The target is a nuclear transport factor 2 family protein from Mesorhizobium.

Target sequence: MENLQRKLHMTPQECSRIVKLLEAARINDWDRFKALSDGDFANDQSMREQFDGSRLIIDYDRINLEQQFGFGVNSDGFRLITGRLVPRDDQRQHVILTIYSKNLNDGTFISVWTFHEDLDVSSI

Starting minibinder sequence: MSKEKLAEIIYLYLEELKPVIDGFSKEQKKLLIKALLKNQMGIEIEDEEIFDEVFDEVLEEVEN

Predicted complex (target, then binder):
Amino acid sequence: MENLQRKLHMTPQECSRIVKLLEAARINDWDRFKALSDGDFANDQSMREQFDGSRLIIDYDRINLEQQFGFGVNSDGFRLITGRLVPRDDQRQHVILTIYSKNLNDGTFISVWTFHEDLDVSSI
Amino acid sequence: MSKEKLAEIIYLYLEELKPVIDGFSKEQKKLLIKALLKNQMGIEIEDEEIFDEVFDEVLEEVEN
Repeated sequence: MENLQRKLHMTPQECSRIVKLLEAARINDWDRFKALSDGDFANDQSMREQFDGSRLIIDYDRINLEQQFGFGVNSDGFRLITGRLVPRDDQRQHVILTIYSKNLNDGTFISVWTFHEDLDVSSI
Repeated sequence: MSKEKLAEIIYLYLEELKPVIDGFSKEQKKLLIKALLKNQMGIEIEDEEIFDEVFDEVLEEVEN
């Protein structure tokens, strides 16, 4: 059996938050998407632009958190989680959702860092 | 992967994301790029000194 223990294991809190973030994107609920990030965005308008573009690319019917989310940078009690979400149009790149997750005494601080279409590096 | 290709990929990510990450510290930007390289492109950083050198060079170019 492929050993999923060698990959990032998201906590229930992380999984629940990501599900809610993606649902907010699916229904075009920016206020909810922003409220679901515990940290402020460095630039609200730029993140809004990422939200507006990225939400339209994602094939929400093919979301699979276990297969699509990985990588944790485990330093000083935090993790950097990235998801690679399948586009509805096969000719588009995947959408990247990057989540900062830090353990606190009373739970987990979870904030959105980026939400963007991945680079096409096939020609580089 | 050559240093030139690594630099180009780092440059493209930093330029694309610049408005969203402008307030990030240098260390946060570095962590983000490492995560993107590993999880999205399957690129393993084998030489941290080379990565740091290339990253610092590219970040200065993007921010100037």

All structures and outcomes here are computed, and none rests on a measured affinity.

The binder's L17, in helix 1, packs on the target's T114 and H116, while G23, in the following loop, grazes the target's A42. How does the mutant L17E/G23N compare with the starting design, our first reference?

Prediction: A large loss. E17 hydrogen-bonds to the target's H116 but gives up the leucine's packing, and N23 rests against A42. A polar bond may be a poor trade for nonpolar contact here, though either mutation could be responsible. The reference stays.

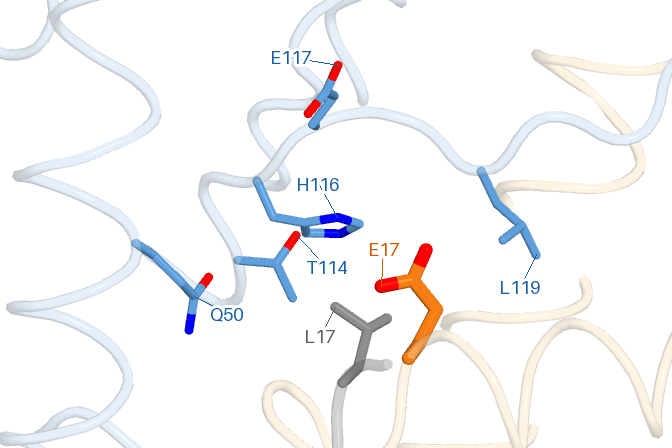
L17E beside the target's T114 and H116, with the old side chain in gray, the new one in orange and target residues in blue. Only one of the repeated predictions is pictured each time, with dashes for its possible hydrogen bonds; the text follows the consensus of the predictions, so the two can differ.

The binder's loop residue D22 has no steady contact, and L31, in helix 2, packs on the target's F78. What does D22S/L31W do?

Prediction: It is computed to be favorable and becomes the reference. W31 spreads across the target's V73, F78 and L80, whereas S22 only brushes A42. The broad indole ring probably covers this hydrophobic strand surface better than leucine, although the two mutations are not separated.

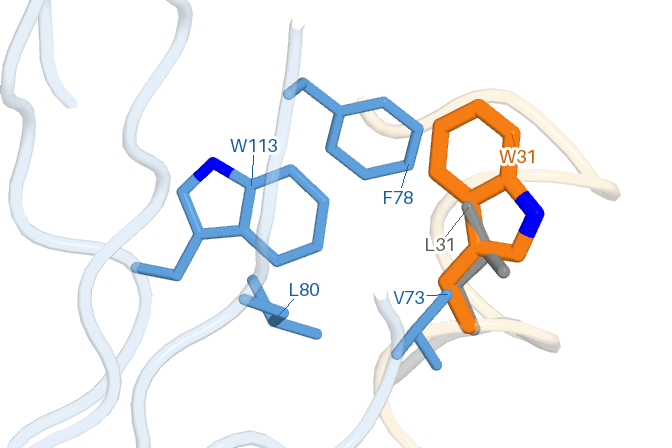
L31W with the target's V73, F78, L80 and W113.

In this reference, the binder's Q40, in helix 2, touches the target's D118 and hydrogen-bonds to the backbone of L119. L17 still lies on the target's T114 and H116. What follows from L17T/Q40Y?

Prediction: The pair is expected to hurt badly and is dropped. T17 keeps the same neighbors, while Y40 swings onto the target's T82, G83, R84 and I96, bonding to the G83 backbone. Threonine's smaller nonpolar surface or the relocation of residue 40 could account for the loss.

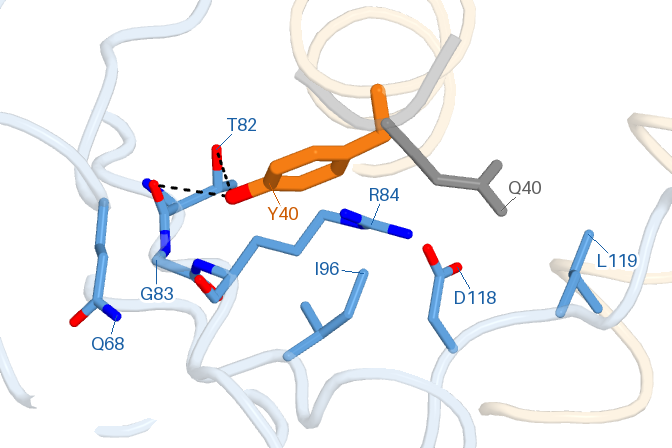
Q40Y with the target's T82, G83, R84, I96, D118 and L119.

The binder's F24, in the loop between helices 1 and 2, packs on the target's W113. How does F24W fare?

Prediction: It is computed to be unfavorable, so phenylalanine stays. W24 reaches no partner beyond W113, and the binder's W31 loses touch with the target's V73. The larger ring may disturb nearby packing while adding little of its own.

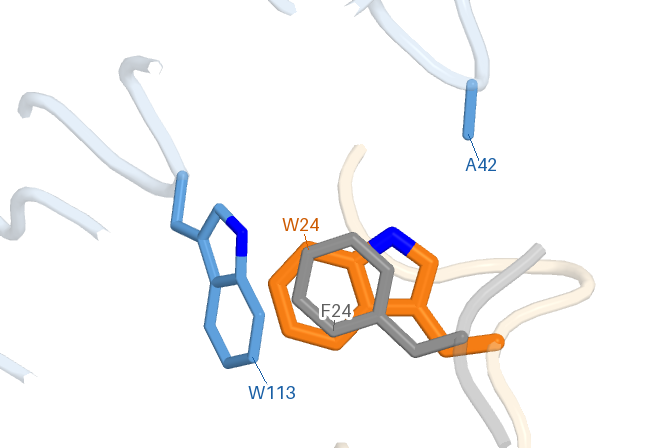
F24W with the target's A42 and W113.

Return to the binder's L17, on the target's T114 and H116, and G23, at the edge of the target's A42. What happens with L17H/G23L?

Prediction: A large loss, and the reference is unchanged. The mutant cannot be placed reliably on the target, so there are no contacts to interpret. Histidine may be too polar at 17, or the loop may depend on glycine's backbone freedom.

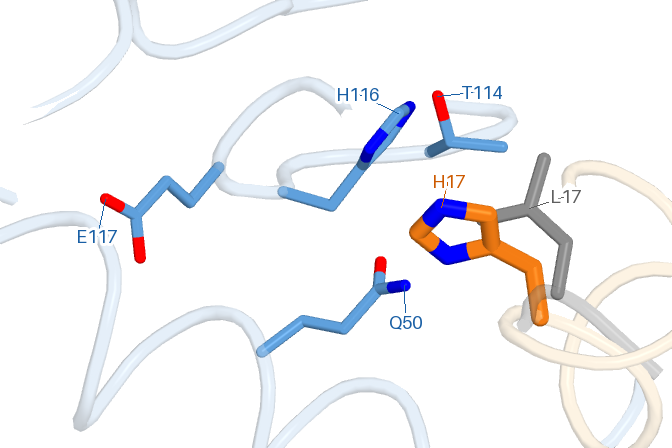
L17H, laid onto the reference's pose, with the target's Q50, T114, H116 and E117.

The binder's E8, early in helix 1, packs on the target's terminal I124. What if it changes along with L17, the partner of the target's T114 and H116, in E8Y/L17F?

Prediction: The pair is predicted to be harmless, but with no gain it is not kept. Y8 stays on I124, F17 moves to the target's D118 and L119, and the binder's V20 picks up T114. Position 17 seems able to accept another large hydrophobic residue, unless Y8 is masking a cost.

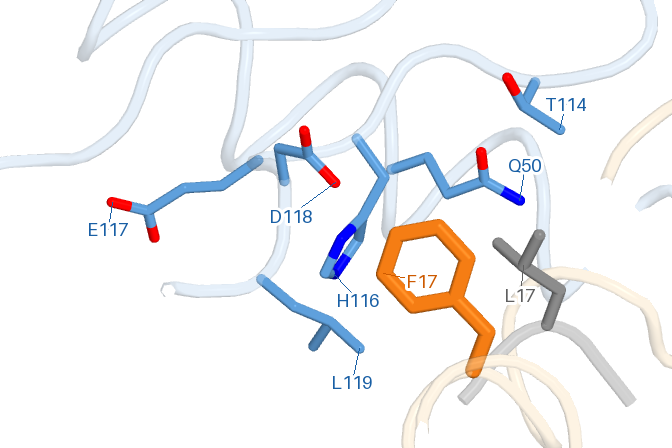
L17F with the target's T114, H116, D118 and L119.

The binder's S22 skims the target's A42, and Q40 meets the target's D118 and L119 backbone. Where does S22W/Q40K lead?

Prediction: To essentially no change, so the reference stands. W22 packs on the target's N43. K40 forms a salt bridge with D118 and touches V121, but it also approaches the positively charged R84, and the binder's Y13 loses its bond to D118. These gains and costs may cancel.

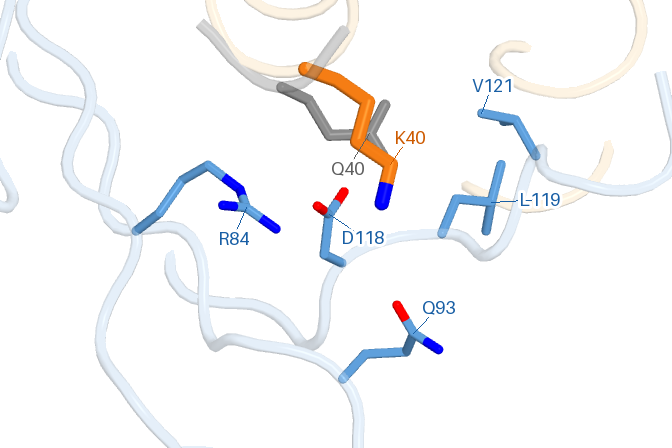
Q40K with the target's R84, D118, L119 and V121.

The binder's Y13, in helix 1, hydrogen-bonds to the target's D118 and packs on L119. What is the effect of Y13K?

Prediction: It is predicted to be very harmful and is discarded. Despite the nearby aspartate, K13 finds no steady partner. The binder shifts, and its K5 and L12 lose contacts with the target's I124, as L17 does with T114. The tyrosine ring probably seats helix 1 in a way that a flexible, charged chain cannot.

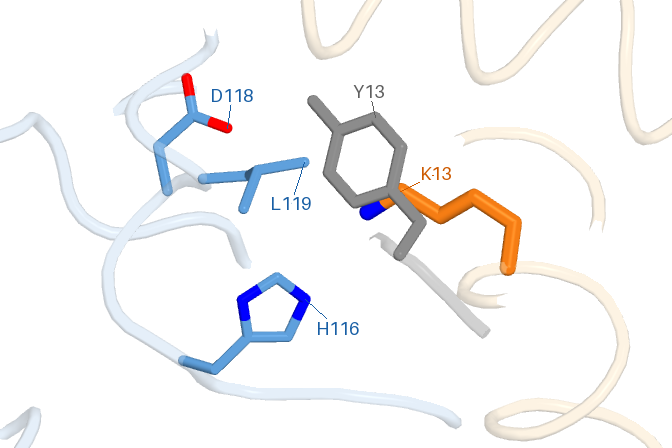
Y13K with the target's H116, D118 and L119.

The binder's E16, in helix 1, only grazes the target's H116, E117 and L119, while A35, in helix 2, packs on the target's G72 and L80. What comes of E16K/A35V?

Prediction: A gain, and this mutant becomes the reference. K16 lies against H116 and hydrogen-bonds to the E117 backbone. V35 packs on L80, and the binder's W31 and L32 add contacts with the target's W113 and L80, respectively. Removing a negative charge near the acidic E117 and D118 may help, as may snugger packing along helix 2, but neither mutation is tested alone.

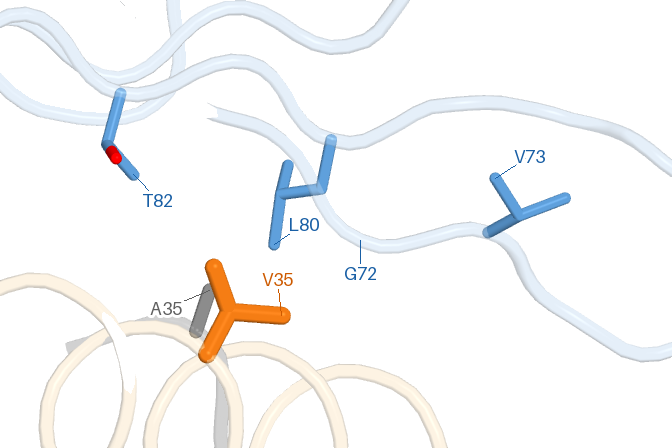
A35V with the target's G72, V73, L80 and T82.

The binder's L32, in helix 2, rests on the target's L80, T98 and W113, and E8 still touches the target's I124. How does E8D/L32F compare?

Prediction: It is expected to hurt and is not carried forward. D8 retains I124 and F32 adds the target's T114, but the binder's L12 loses L119, V20 loses M47, and K16 loses its bond to E117. The bulkier ring may nudge helix 1 out of place, or aspartate, a poor helix former, may weaken it.

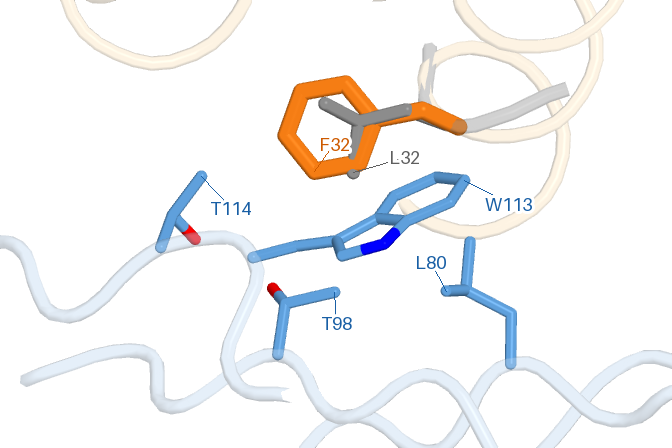
L32F with the target's L80, T98, W113 and T114.

The binder's I50 sits in helix 3, with no steady contact to the target. What does I50V do?

Prediction: It is computed to be neutral, and I50 is retained. V50 is likewise clear of the target, and trimming one methyl group there probably leaves the binding face undisturbed.

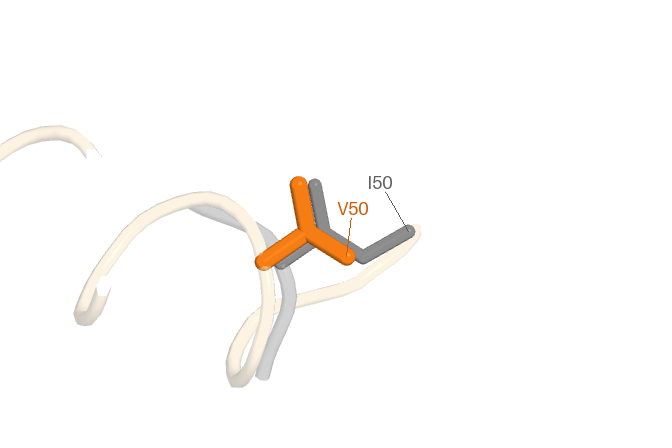
I50V, with no target residue close enough to be drawn.

The binder's L17 continues to cover the target's T114 and H116, with G23 just reaching the target's A42. What about L17K/G23V?

Prediction: A large loss, leaving the reference in place. K17 leaves T114, packs on H116 and L119, and bonds to the E117 backbone, while V23 touches A42. The binder's K16 loses H116, and Y13 loses its bond to the target's D118. Every polar residue tried at 17 accompanies a large loss, which suggests a need for hydrophobic bulk. Each comes with a second mutation, however, so losing G23 could also matter.

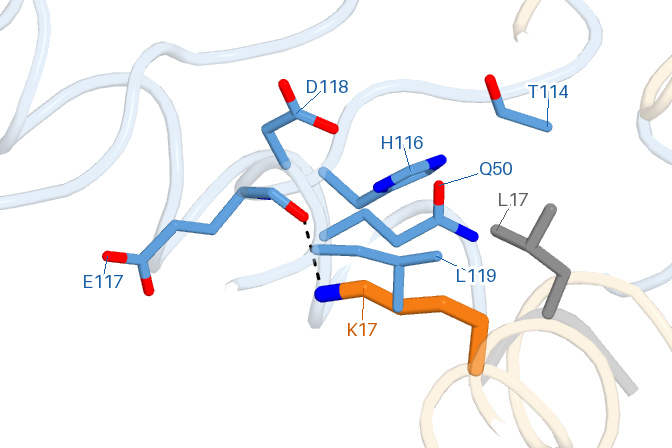
L17K with the target's T114, H116, E117 and L119.

The binder's M41, at the end of helix 2, packs on the target's V121. How does M41Q turn out?

Prediction: It is expected to help and becomes the reference. Q41 keeps V121 and adds a hydrogen bond to the target's D118. The binder's I9 also reaches V121, and V35 meets the target's G72. Glutamine is similar in length to methionine, and its amide plausibly suits a site bordered by an aspartate.

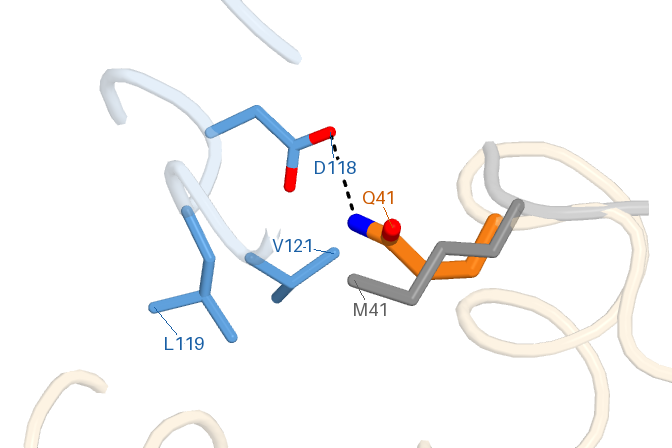
M41Q with the target's D118, L119 and V121.

The binder's V20, late in helix 1, packs on the target's S46 and Q50. W31 now touches the target's V73, N74, F78, R79, L80, Y100 and W113. What results from V20F/W31E?

Prediction: The pair is computed to be strongly unfavorable and is set aside. E31 keeps only V73, while F20 leaves S46 and lies on Q50 and H116. Putting a charge in place of the large ring on a mostly hydrophobic patch is the likeliest cause, though F20 may contribute.

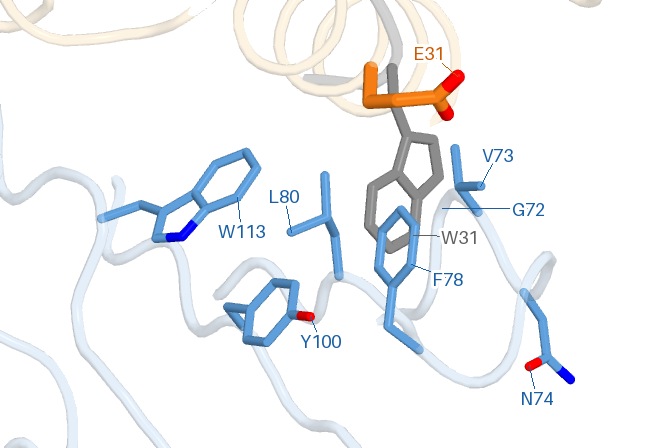
W31E with the target's V73, N74, F78, L80, Y100 and W113.

The binder's E8 remains against the target's I124. What happens when E8Q removes its charge?

Prediction: No appreciable change, so E8 stays. Q8 packs on I124 too, suggesting that this contact does not need a charge. The binder's Q41 loses its bond to the target's D118 at no evident cost, so that bond may not fully explain the earlier gain.

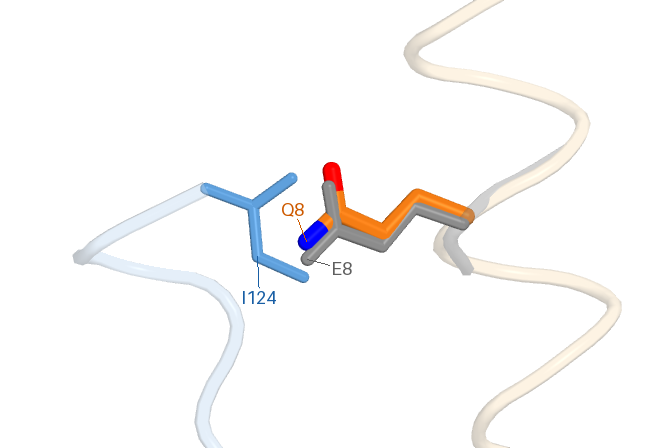
E8Q with the target's I124.

The binder's V20 faces S46 and Q50 on a target helix. How does the mutant V20L do?

Prediction: It is predicted to be harmless but no better, and V20 is kept. L20 adds the target's M47 and T114, while the binder's Q41 again lets go of D118. The site appears to have room for leucine without rewarding the extra contact.

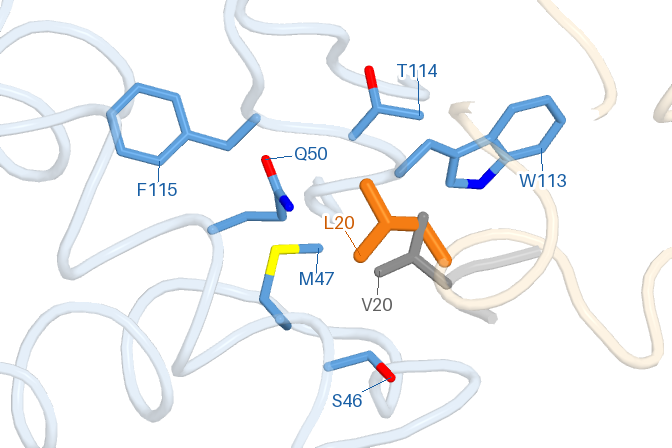
V20L with the target's S46, M47, Q50 and T114.

The binder's L32 packs on the target's L80, T98 and W113, and Q41 bonds to the target's D118 while touching V121. What is the outcome of L32Y/Q41P?

Prediction: A loss, so neither mutation is adopted. Y32 hydrogen-bonds to the target's T114 and H116 but leaves W113. P41 gives up both of glutamine's partners and only brushes the target's R84, and the binder's Y13 loses its bond to D118. Proline may distort the helix end, and an aromatic ring may again fit poorly at 32, but the two effects cannot be separated.

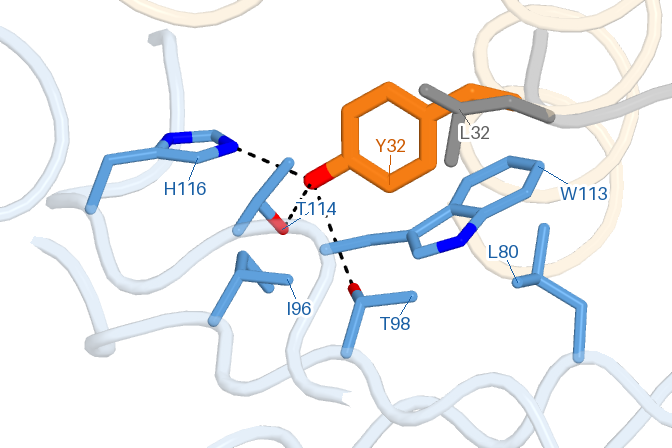
L32Y with the target's L80, T98, W113, T114 and H116.

The binder's Q28, in helix 2, packs on the target's W113, and E8 on the target's I124. What does E8M/Q28A bring?

Prediction: The pair is computed to be about neutral, and the reference holds. M8 keeps I124, while A28 scarcely reaches W113. Both positions probably contribute little, although opposing effects could be hidden.

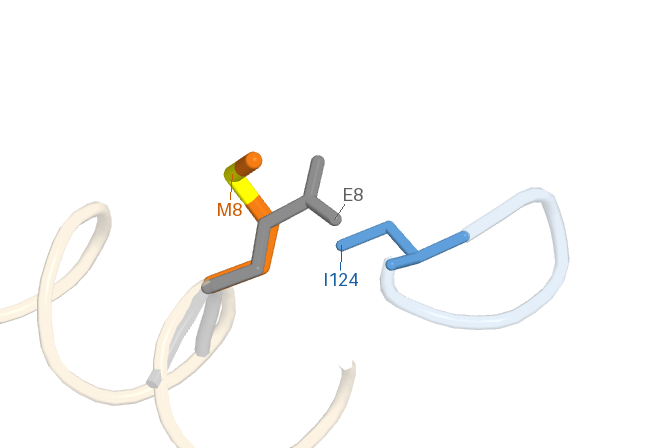
E8M with the target's I124.

The best design overall carries E16K/D22S/L31W/A35V/M41Q. It is predicted to be far better than the starting design, and its interface is modelled with confidence.

Final sequence: MSKEKLAEIIYLYLEKLKPVISGFSKEQKKWLIKVLLKNQQGIEIEDEEIFDEVFDEVLEEVEN

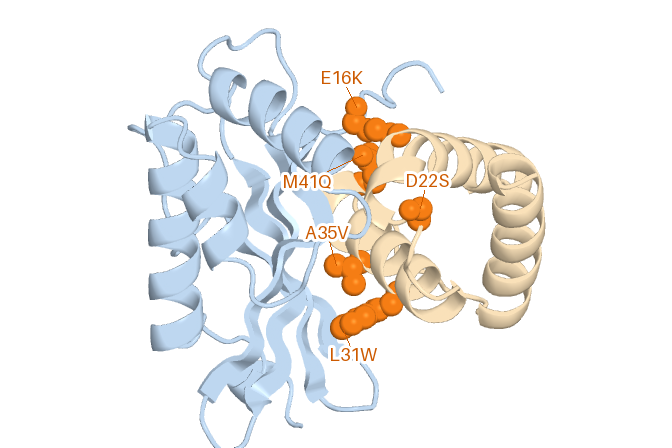
The final complex, with the target in pale blue, the binder in pale orange and the side chains that differ from the start as orange spheres.

For this target, the predictions favor nonpolar packing from the binder's helix 2 onto the strand surface around the target's V73, F78, L80 and W113. The preferred binder combination is a broad tryptophan at 31, leucine at 32 and valine at 35, with phenylalanine at 24 in the preceding loop. Along the target's T114 to V121, they favor the binder's aromatic Y13, a sizeable hydrophobic residue at 17, and glutamine at 41 beside the target's D118. Lysine at 16, near the target's acidic residues, belongs to a favorable pair. Binder position 20 accepts valine or leucine, and position 8 tolerates varied side chains.

The predictions argue most directly against lysine at binder position 13 and tryptophan at 24. With less certainty, because the mutations come in pairs, they also disfavor polar or charged residues at 17, replacing G23, glutamate at 31, aromatic rings at 32, tyrosine at 40 and proline at 41. Throughout, they favor preserving the existing packing over adding a hydrogen bond or salt bridge at its expense.